The starting design is a 124-residue nanobody set against a transthyretin/hydroxyisourate hydrolase domain-containing protein from Alphaproteobacteria. All structures and binding effects here are computed estimates, and none has been tested by experiment.

Target: MAVVSSHTLNGVDGTHAGGIAVSLRNLNTGETLFDTAMDDGGRLVQDIAEDLIDPAAKYELVFGTGAYWQARDITRSGAQIMDEVVVRFAMPNAAARYHIPVILSPNSYSIWWSGE

Starting design: QVQLVESGGGLVQAGGSLRLSCAASGRTSRIDLMGWFRQAPGKEREFVAAIVLIIGNTYYADSVKGRFTISRDNAKNTVYLQMNSLKPEDTAVYYCAAYDLWYDDDDDDDDQYWGQGTQVTVSS

In silico complex, binder last:
């Protein structure tokens, strides 16, 4: 089993950013491994069978962040042009945990992998 | 399973400076994000600043931007809040927070840890 997990946080007010649409796709095959939403606490934990993971493939984890900001009455500079946040990555160990948290601001974001 | 100990609070005149420290101990290897919140009497706890430990990115509430600086010393498992140009409205208990963003659904551990708080009082 691989585990893909994440936590989405609001970088303006320090709260958990819940309910954001999130999906994972294998770019080599076009297969969607999951298509769901962050829970109310902004958390995602998805178990993936090892035989669904190709260590040589590229994957995209996609966060539908535009709707999150549109639902909120915040001060922002300029037009909202970022409707999604996307990380393209590999899963070379089909039995590892891939934790990819995100901090969201209206005009920027941070995504990182903890390495362990 | 993570303990946070704040220090550096105190009484300071408006326009002055203070430097808060928060030392983390225990099972710190899964802590990705640390930061500061504050709570004035009769108000809700509000976000002040945060830093992503591995990459160093920082976040600030609008009310403190340009006056406060969060920084880290990963070797000491410590974050700092340098507070400059302090105003009476900055008076609050300041709480260190740490996030285990590598939270597991089946885990009894919390995904957030809080210190006991340190009082900052800014006199006019």
């Amino acid at each position: 089993m691989a585990v893909v997990s994440s936590h989405t946080l609001n970088g303006v007010d320090g709260t958990h950013a819940g309910g954001i649409a999130v999906s994972l796709r294998n770019l080599n095959t076009g297969e969607t491994l999951f298509d769901t939403a962050m829970d109310d606490g902004g958390r995602l934990v998805q178990d993936i069978a090892e035989d669904l993971i190709d260590p040589a493939a590229k994957y995209e984890l996609v966060f539908g962040t535009g709707a999150y900001w549109q639902a909120r009455d915040i001060t922002r500079s300029g037009a909202q042009i970022m409707d999604e946040v996307v990380v393209r990555f590999a899963m070379p160990n089909a039995a590892a945990r891939y934790h990819i948290p995100v901090i969201l601001s209206p005009n920027s974001y941070s995504i990182w992998w903890s390495g362990e | 399973q993570v303990q946070l100990v704040e220090s550096g609070g105190g009484l300071v005149q408006a326009g002055g400076s203070l430097r808060l420290s928060c030392a983390a101990s225990g099972r710190t290897s899964r802590i990705d994000l640390m930061g500061w919140f504050r709570q004035a009497p009769g108000k809700e706890r509000e976000f002040v600043a945060a830093i992503v430990l591995i990459i160093g990115n920082t976040y600030y509430a609008d009310s403190v931007k340009g006056r406060f600086t969060i920084s880290r010393d990963n070797a000491k498992n410590t974050v700092y809040l340098q507070m400059n140009s302090l105003k009476p409205e900055d008076t609050a208990v300041y709480y260190c927070a740490a996030y285990d963003l590598w939270y597991d659904d089946d885990d009894d551990d919390d995904d957030q840890y809080w210190g006991q708080g340190t009082q900052v009082t800014v006199s006019s």

Numbering runs sequentially along each chain, without an antibody scheme. The binder's framework residues F37 and F47 rest on the target's V12–G14 loop. L33 in CDR1 meets target I103, while CDR2 covers target I103, S110, W112 and S114. In CDR3, L101 lies against target H7, L9, P101 and W112, and the next two residues hydrogen-bond through their backbone to target H99 and R97. Each mutant is built from, and compared with, the best design so far, called the reference.

## Mutant 1

Q: D105 in CDR3 has no lasting target contact. Is D105->Y a neutral change for binding?

A: Yes, it is predicted to be neutral, and the reference stays. The tyrosine reaches target V45, apparently to little benefit.

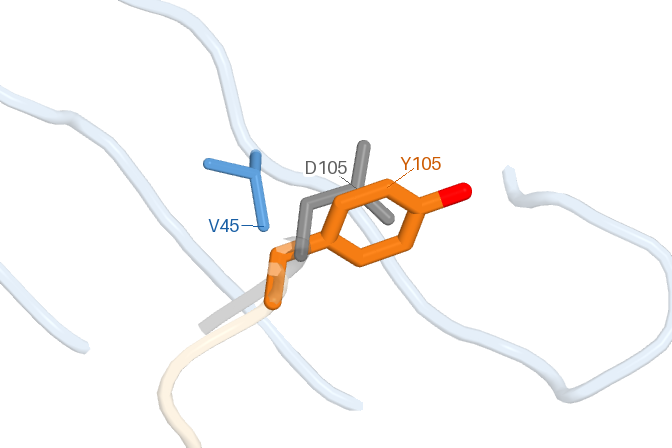
D105->Y beside target V45, with the old side chain gray, the new one orange and the target blue. These views use one predicted model apiece and draw its polar contacts as dashes; the discussion ignores those that don't recur across predictions.

## Mutant 2

Q: N57 in CDR2 hydrogen-bonds to target S110. In CDR3, Y103 meets target R43 and R97, while D105 is free. What does N57->D + Y103->S + D105->Y do to affinity?

A: It raises predicted affinity, and this becomes the reference. D57 keeps the bond and sits more snugly on target S110, S103 lets go of the target, and Y105 grazes target R43. Since D105->Y alone was neutral, the gain probably involves one or both of the other mutations.

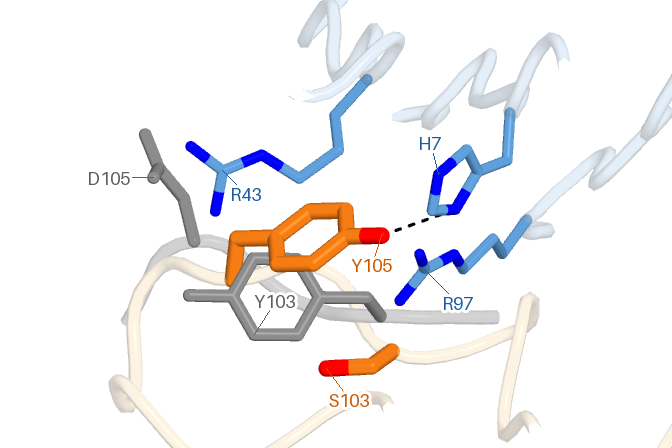
Y103->S + D105->Y with target H7, R43 and R97.

## Mutant 3

Q: Y59 in CDR2 touches target G11 and I103 and bonds to S110. L101 sits among target H7, L9, P101 and W112. Does Y59->H + L101->G push affinity up or down?

A: Neither, the models suggest, so the reference stands. H59 keeps the contacts with target I103 and S110. G101 gives up the leucine's packing, but its backbone bonds to target R97 and H99, and binder D32 bonds to target W112, which may compensate.

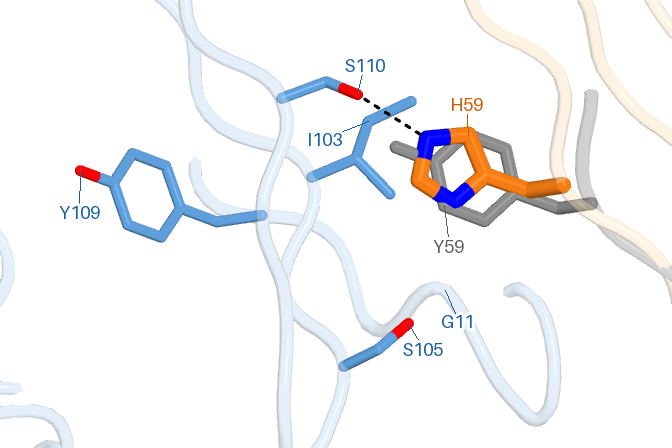
Y59->H with target G11, I103, S105, Y109 and S110.

## Mutant 4

Q: D57 bonds to target S110. In CDR3, W102 lies on target R97, H99 and E116, and Q112 bonds to target H16. Is D57->S + W102->D + Q112->G harmful or helpful?

A: Harmful in the prediction, and it is dropped. D102 forms a salt bridge with target R97, but the side-chain bonds from positions 57 and 112 disappear. Those losses may outweigh the new charge pair.

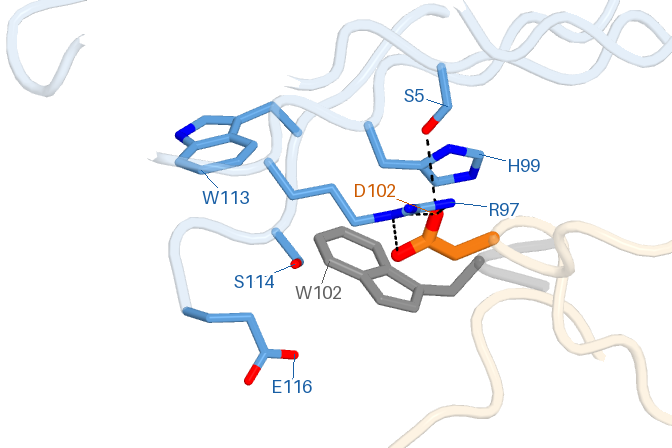
W102->D with target S5, R97, H99 and E116.

## Mutant 5

Q: L101 nestles against target H7, L9, P101 and W112, and D104 in CDR3 pairs with target R97. Is L101->Y + D104->I a stronger or weaker binder than the reference?

A: Neither; it is modelled as about on par and is not kept. Y101 shifts to target H99 and S114, while I104 trades the salt bridge for packing on target R43, V45 and H99. The new contacts seem to balance the old.

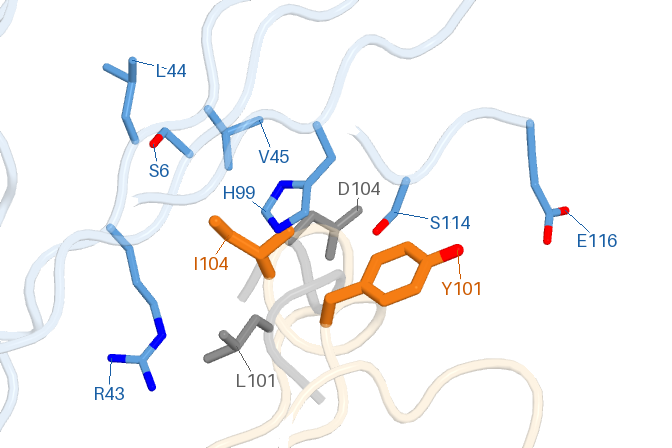
L101->Y + D104->I with target R43, V45, H99 and S114.

## Mutant 6

Q: I54 in CDR2 touches target W112 and S114, W102 covers target R97, H99 and E116, and S103 is free. Is I54->M + W102->Y + S103->E neutral?

A: Yes, computed binding hardly moves, and the reference stays. Methionine preserves the isoleucine's contacts, while Y102 only brushes the target. E103 engages target R97 as binder D104 loses it, plausibly an even exchange.

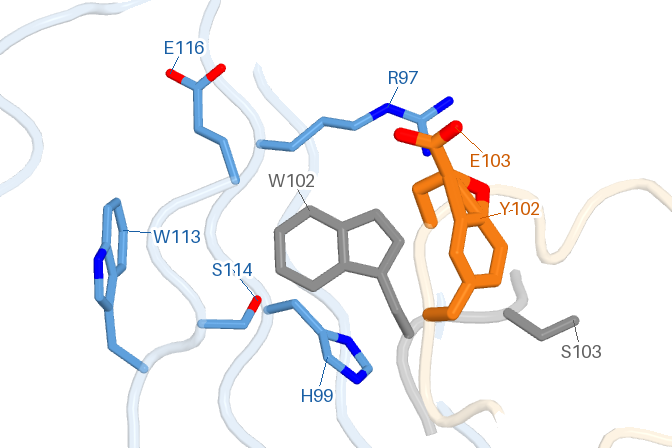
W102->Y + S103->E with target R97, H99 and E116.

## Mutant 7

Q: D32 in CDR1 only skims target H99, P101 and W112, and D111 in CDR3 skims target H7 and H16. What does D32->E + D111->E do to affinity?

A: It raises expected affinity, making a new reference. One carbon longer, E32 reaches far enough to hydrogen-bond to target W112 and S114. E111 merely grazes target R43, so E32 is the likelier contributor, though neither is tried alone.

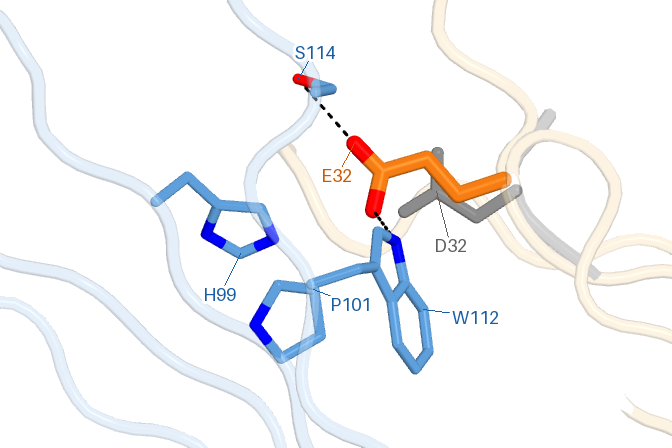
D32->E with target H99, P101, W112 and S114.

## Mutant 8

Q: Y105 now rests on target V45, and Q112 bonds to target H16. Does Y105->D + Q112->V move affinity up or down?

A: Neither direction, by the prediction, and the reference holds. Both contacts fade, while binder L33 gains target L9 and binder F37 and Y99 engage target G14, perhaps making up the difference.

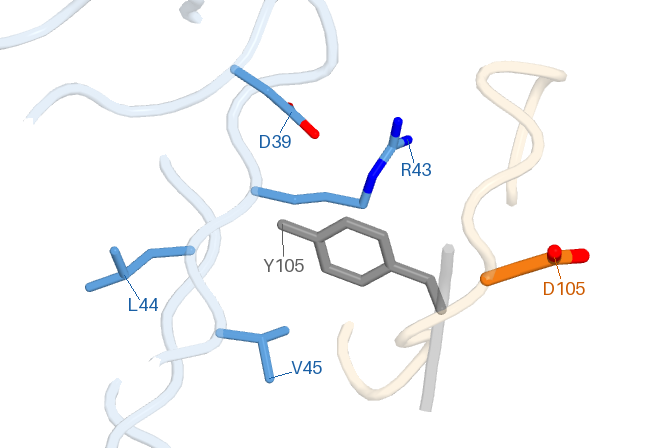
Y105->D with target D39, R43 and V45.

## Mutant 9

Q: I55 in CDR2 and L101 both lean on target W112, and L101 also meets target H7, L9 and P101. Is I55->Y + L101->S harmful or helpful?

A: It is predicted to be very harmful and is discarded. The models settle on no reliable placement, so contacts cannot explain the drop. Glycine at 101 was tolerated in mutant 3, which casts some suspicion on the bulky Y55 or the combination.

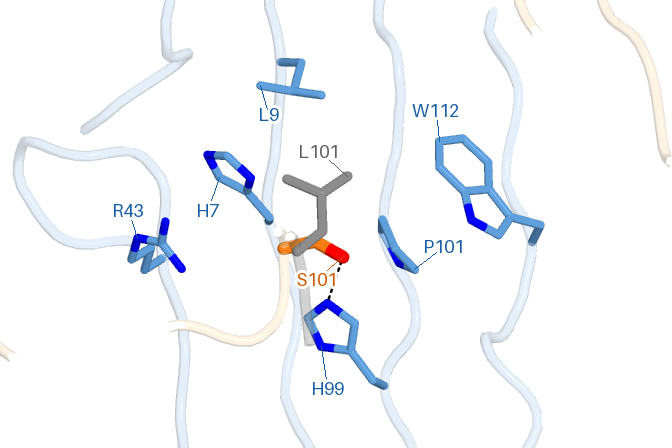
L101->S with target H7, L9, H99, P101 and W112.

## Mutant 10

Q: E32 bonds to target W112 and S114, while Y59 bonds to target S110 and touches G11 and I103. Is E32->I + Y59->M stronger or weaker than the reference?

A: Far weaker in the models, so it is set aside. How it would sit is uncertain. Neither new side chain can replace the old hydrogen bonds, a plausible cause that cannot be assigned to one position.

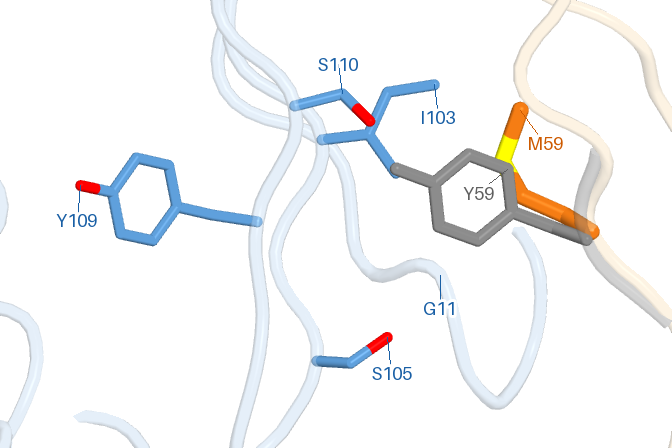
Y59->M, overlaid on the reference pose, with target G11, I103 and S110.

## Mutant 11

Q: L101 touches target H7, L9, P101 and W112, with a backbone bond to H99. Is L101->I neutral?

A: No, it is predicted to be detrimental, and leucine stays. Isoleucine misses target H7 and L9, and neighboring W102 loses its backbone bond to target H99. Glycine and tyrosine also gave up the leucine's packing without a net penalty, so branching close to the backbone may be the trouble.

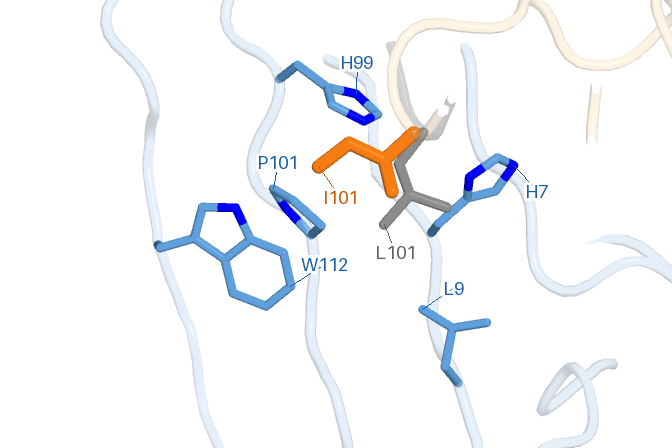
L101->I with target H7, L9, H99, P101 and W112.

## Mutant 12

Q: I54 meets target W112 and S114, and W102 contacts target R97, H99, S114 and E116. What does I54->K + W102->D do to affinity?

A: It leaves predicted affinity about unchanged, and the reference too. K54 bonds to the target backbone at W113 and G115, and D102 pairs with target R97. Polar contacts apparently can replace packing here, which suggests W102->D was not the main problem in mutant 4.

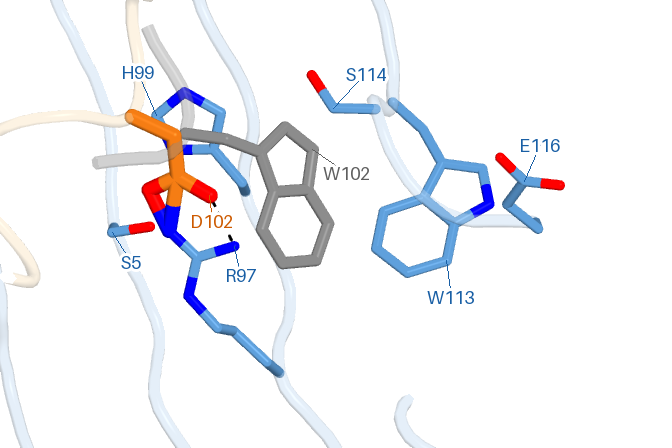
W102->D with target R97, H99, S114 and E116.

## Mutant 13

Q: Y105 lies on target V45, and Q112 bonds to target H16. Does Y105->F + Q112->E send affinity up or down?

A: Neither, as modelled, and it is not adopted. F105 still covers target V45 and adds R97, while E112 keeps the bond to target H16. Both conservative swaps seem to do the old jobs.

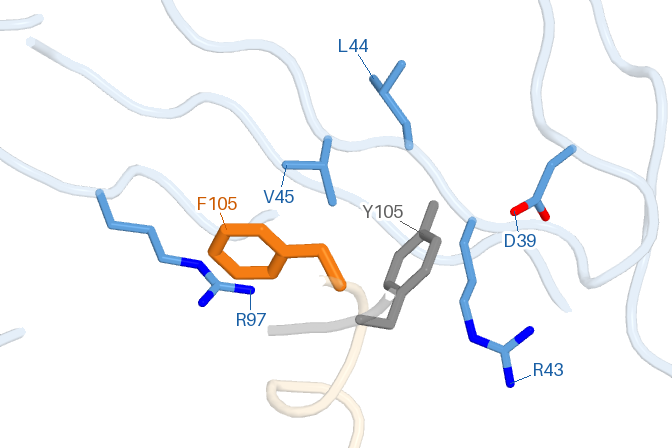
Y105->F with target R43, V45 and R97.

## Mutant 14

Q: D57 both touches and hydrogen-bonds to target S110. Is D57->T harmful or helpful?

A: Harmful to the computed complex, so aspartate remains. Threonine loses the bond and only grazes target S110, as serine did in mutant 4. These short hydroxyl side chains probably lack the reach or geometry that aspartate and asparagine offer.

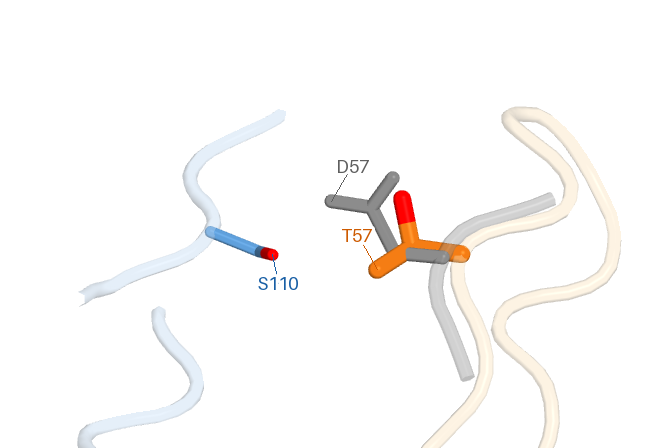
D57->T beside target S110.

## Mutant 15

Q: E111 just brushes target R43, and Q112 bonds to target H16. Is E111->D + Q112->I stronger or weaker than the reference?

A: Stronger by prediction, and it takes over as the reference. The restored D111 forms a salt bridge with target R43 and rests on H16. I112 makes little contact, but binder L33, F37 and Y99 gain the same contacts as in mutant 8. That mutant was neutral, so the salt bridge may matter, though it is not isolated.

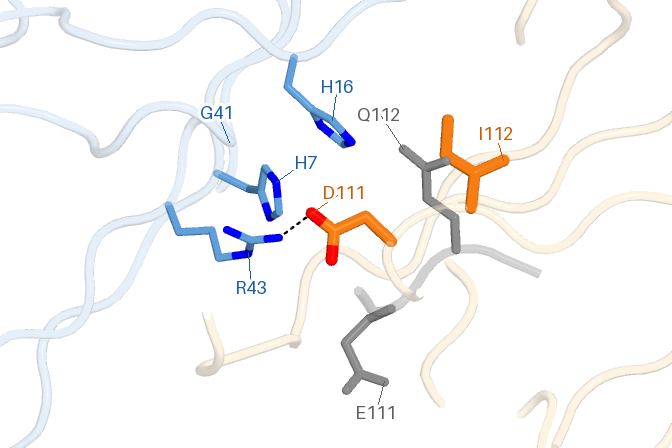
E111->D + Q112->I with target H7, H16 and R43.

## Mutant 16

Q: L33 in CDR1 sits against target L9 and I103. Is L33->V neutral?

A: No, it is predicted to be beneficial and is carried forward. Valine keeps both contacts and adds target W112. Binder E32 loses its bond to target S114 but presses on W112, and binder V52 reaches target I103. The smaller side chain may let the surfaces settle closer.

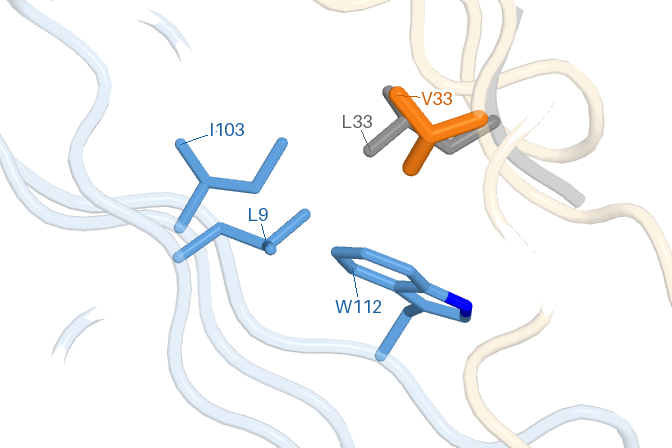
L33->V with target L9, I103 and W112.

## Mutant 17

Q: L101 rests on target H7, L9, P101 and W112, while D104 touches target V45 and pairs with R97. What does L101->R + D104->S do to affinity?

A: It lowers predicted affinity, and the reference stays. R101 leaves the leucine's site for a salt bridge with target E116, S104 loses contact, and binder E32 loses its bond to target W112. One new charge pair probably cannot repay all that.

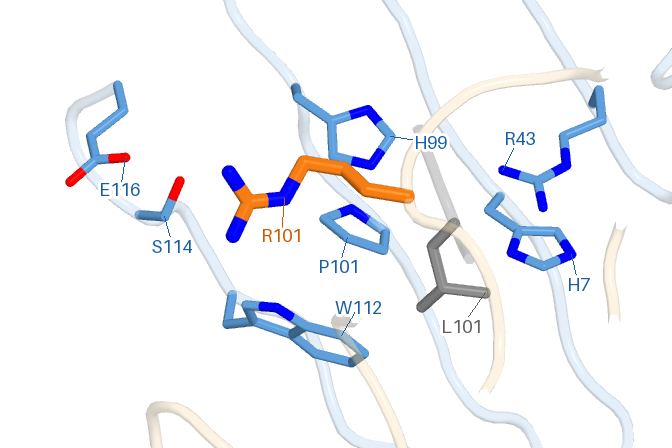
L101->R with target H7, H99, P101, W112 and E116.

## What the target wants

The best design is mutant 16, which carries D32->E + L33->V + N57->D + Y103->S + D105->Y + Q112->I. It is predicted to bind far better than the start, with a confidently modelled interface.

Final design: QVQLVESGGGLVQAGGSLRLSCAASGRTSRIEVMGWFRQAPGKEREFVAAIVLIIGDTYYADSVKGRFTISRDNAKNTVYLQMNSLKPEDTAVYYCAAYDLWSDYDDDDDDIYWGQGTQVTVSS

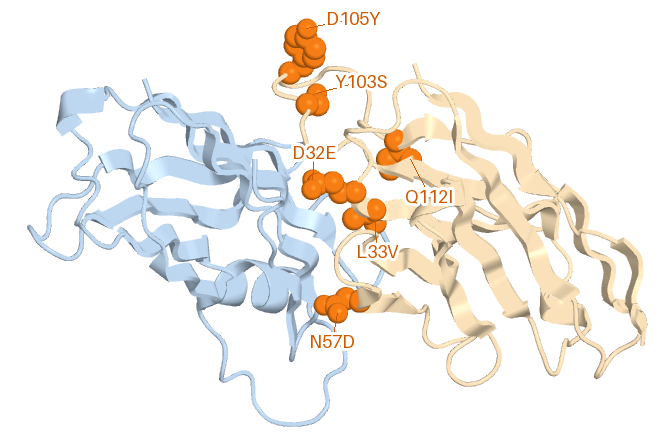
The final complex, with the target pale blue, the binder pale orange and side chains that differ from the start as orange spheres.

The predictions favor compact nonpolar side chains around target L9, I103 and W112, notably binder V33, alongside V52, I55 and L101. Framework F37 and F47 cover the target's V12–G14 loop. Hydrogen bonds appear to anchor this patch: glutamate at binder 32 for target W112, and aspartate at 57 with tyrosine or histidine at 59 for target S110. Aspartates at binder 104 and 111 complement target R97 and R43. Binder positions 54, 102 and 105 accept more variety.

The predictions argue against threonine at binder 57 and isoleucine at 101. Serine at 57 and L101->R + D104->S are also suspect, and the combinations most clearly disfavored are I55->Y + L101->S and E32->I + Y59->M.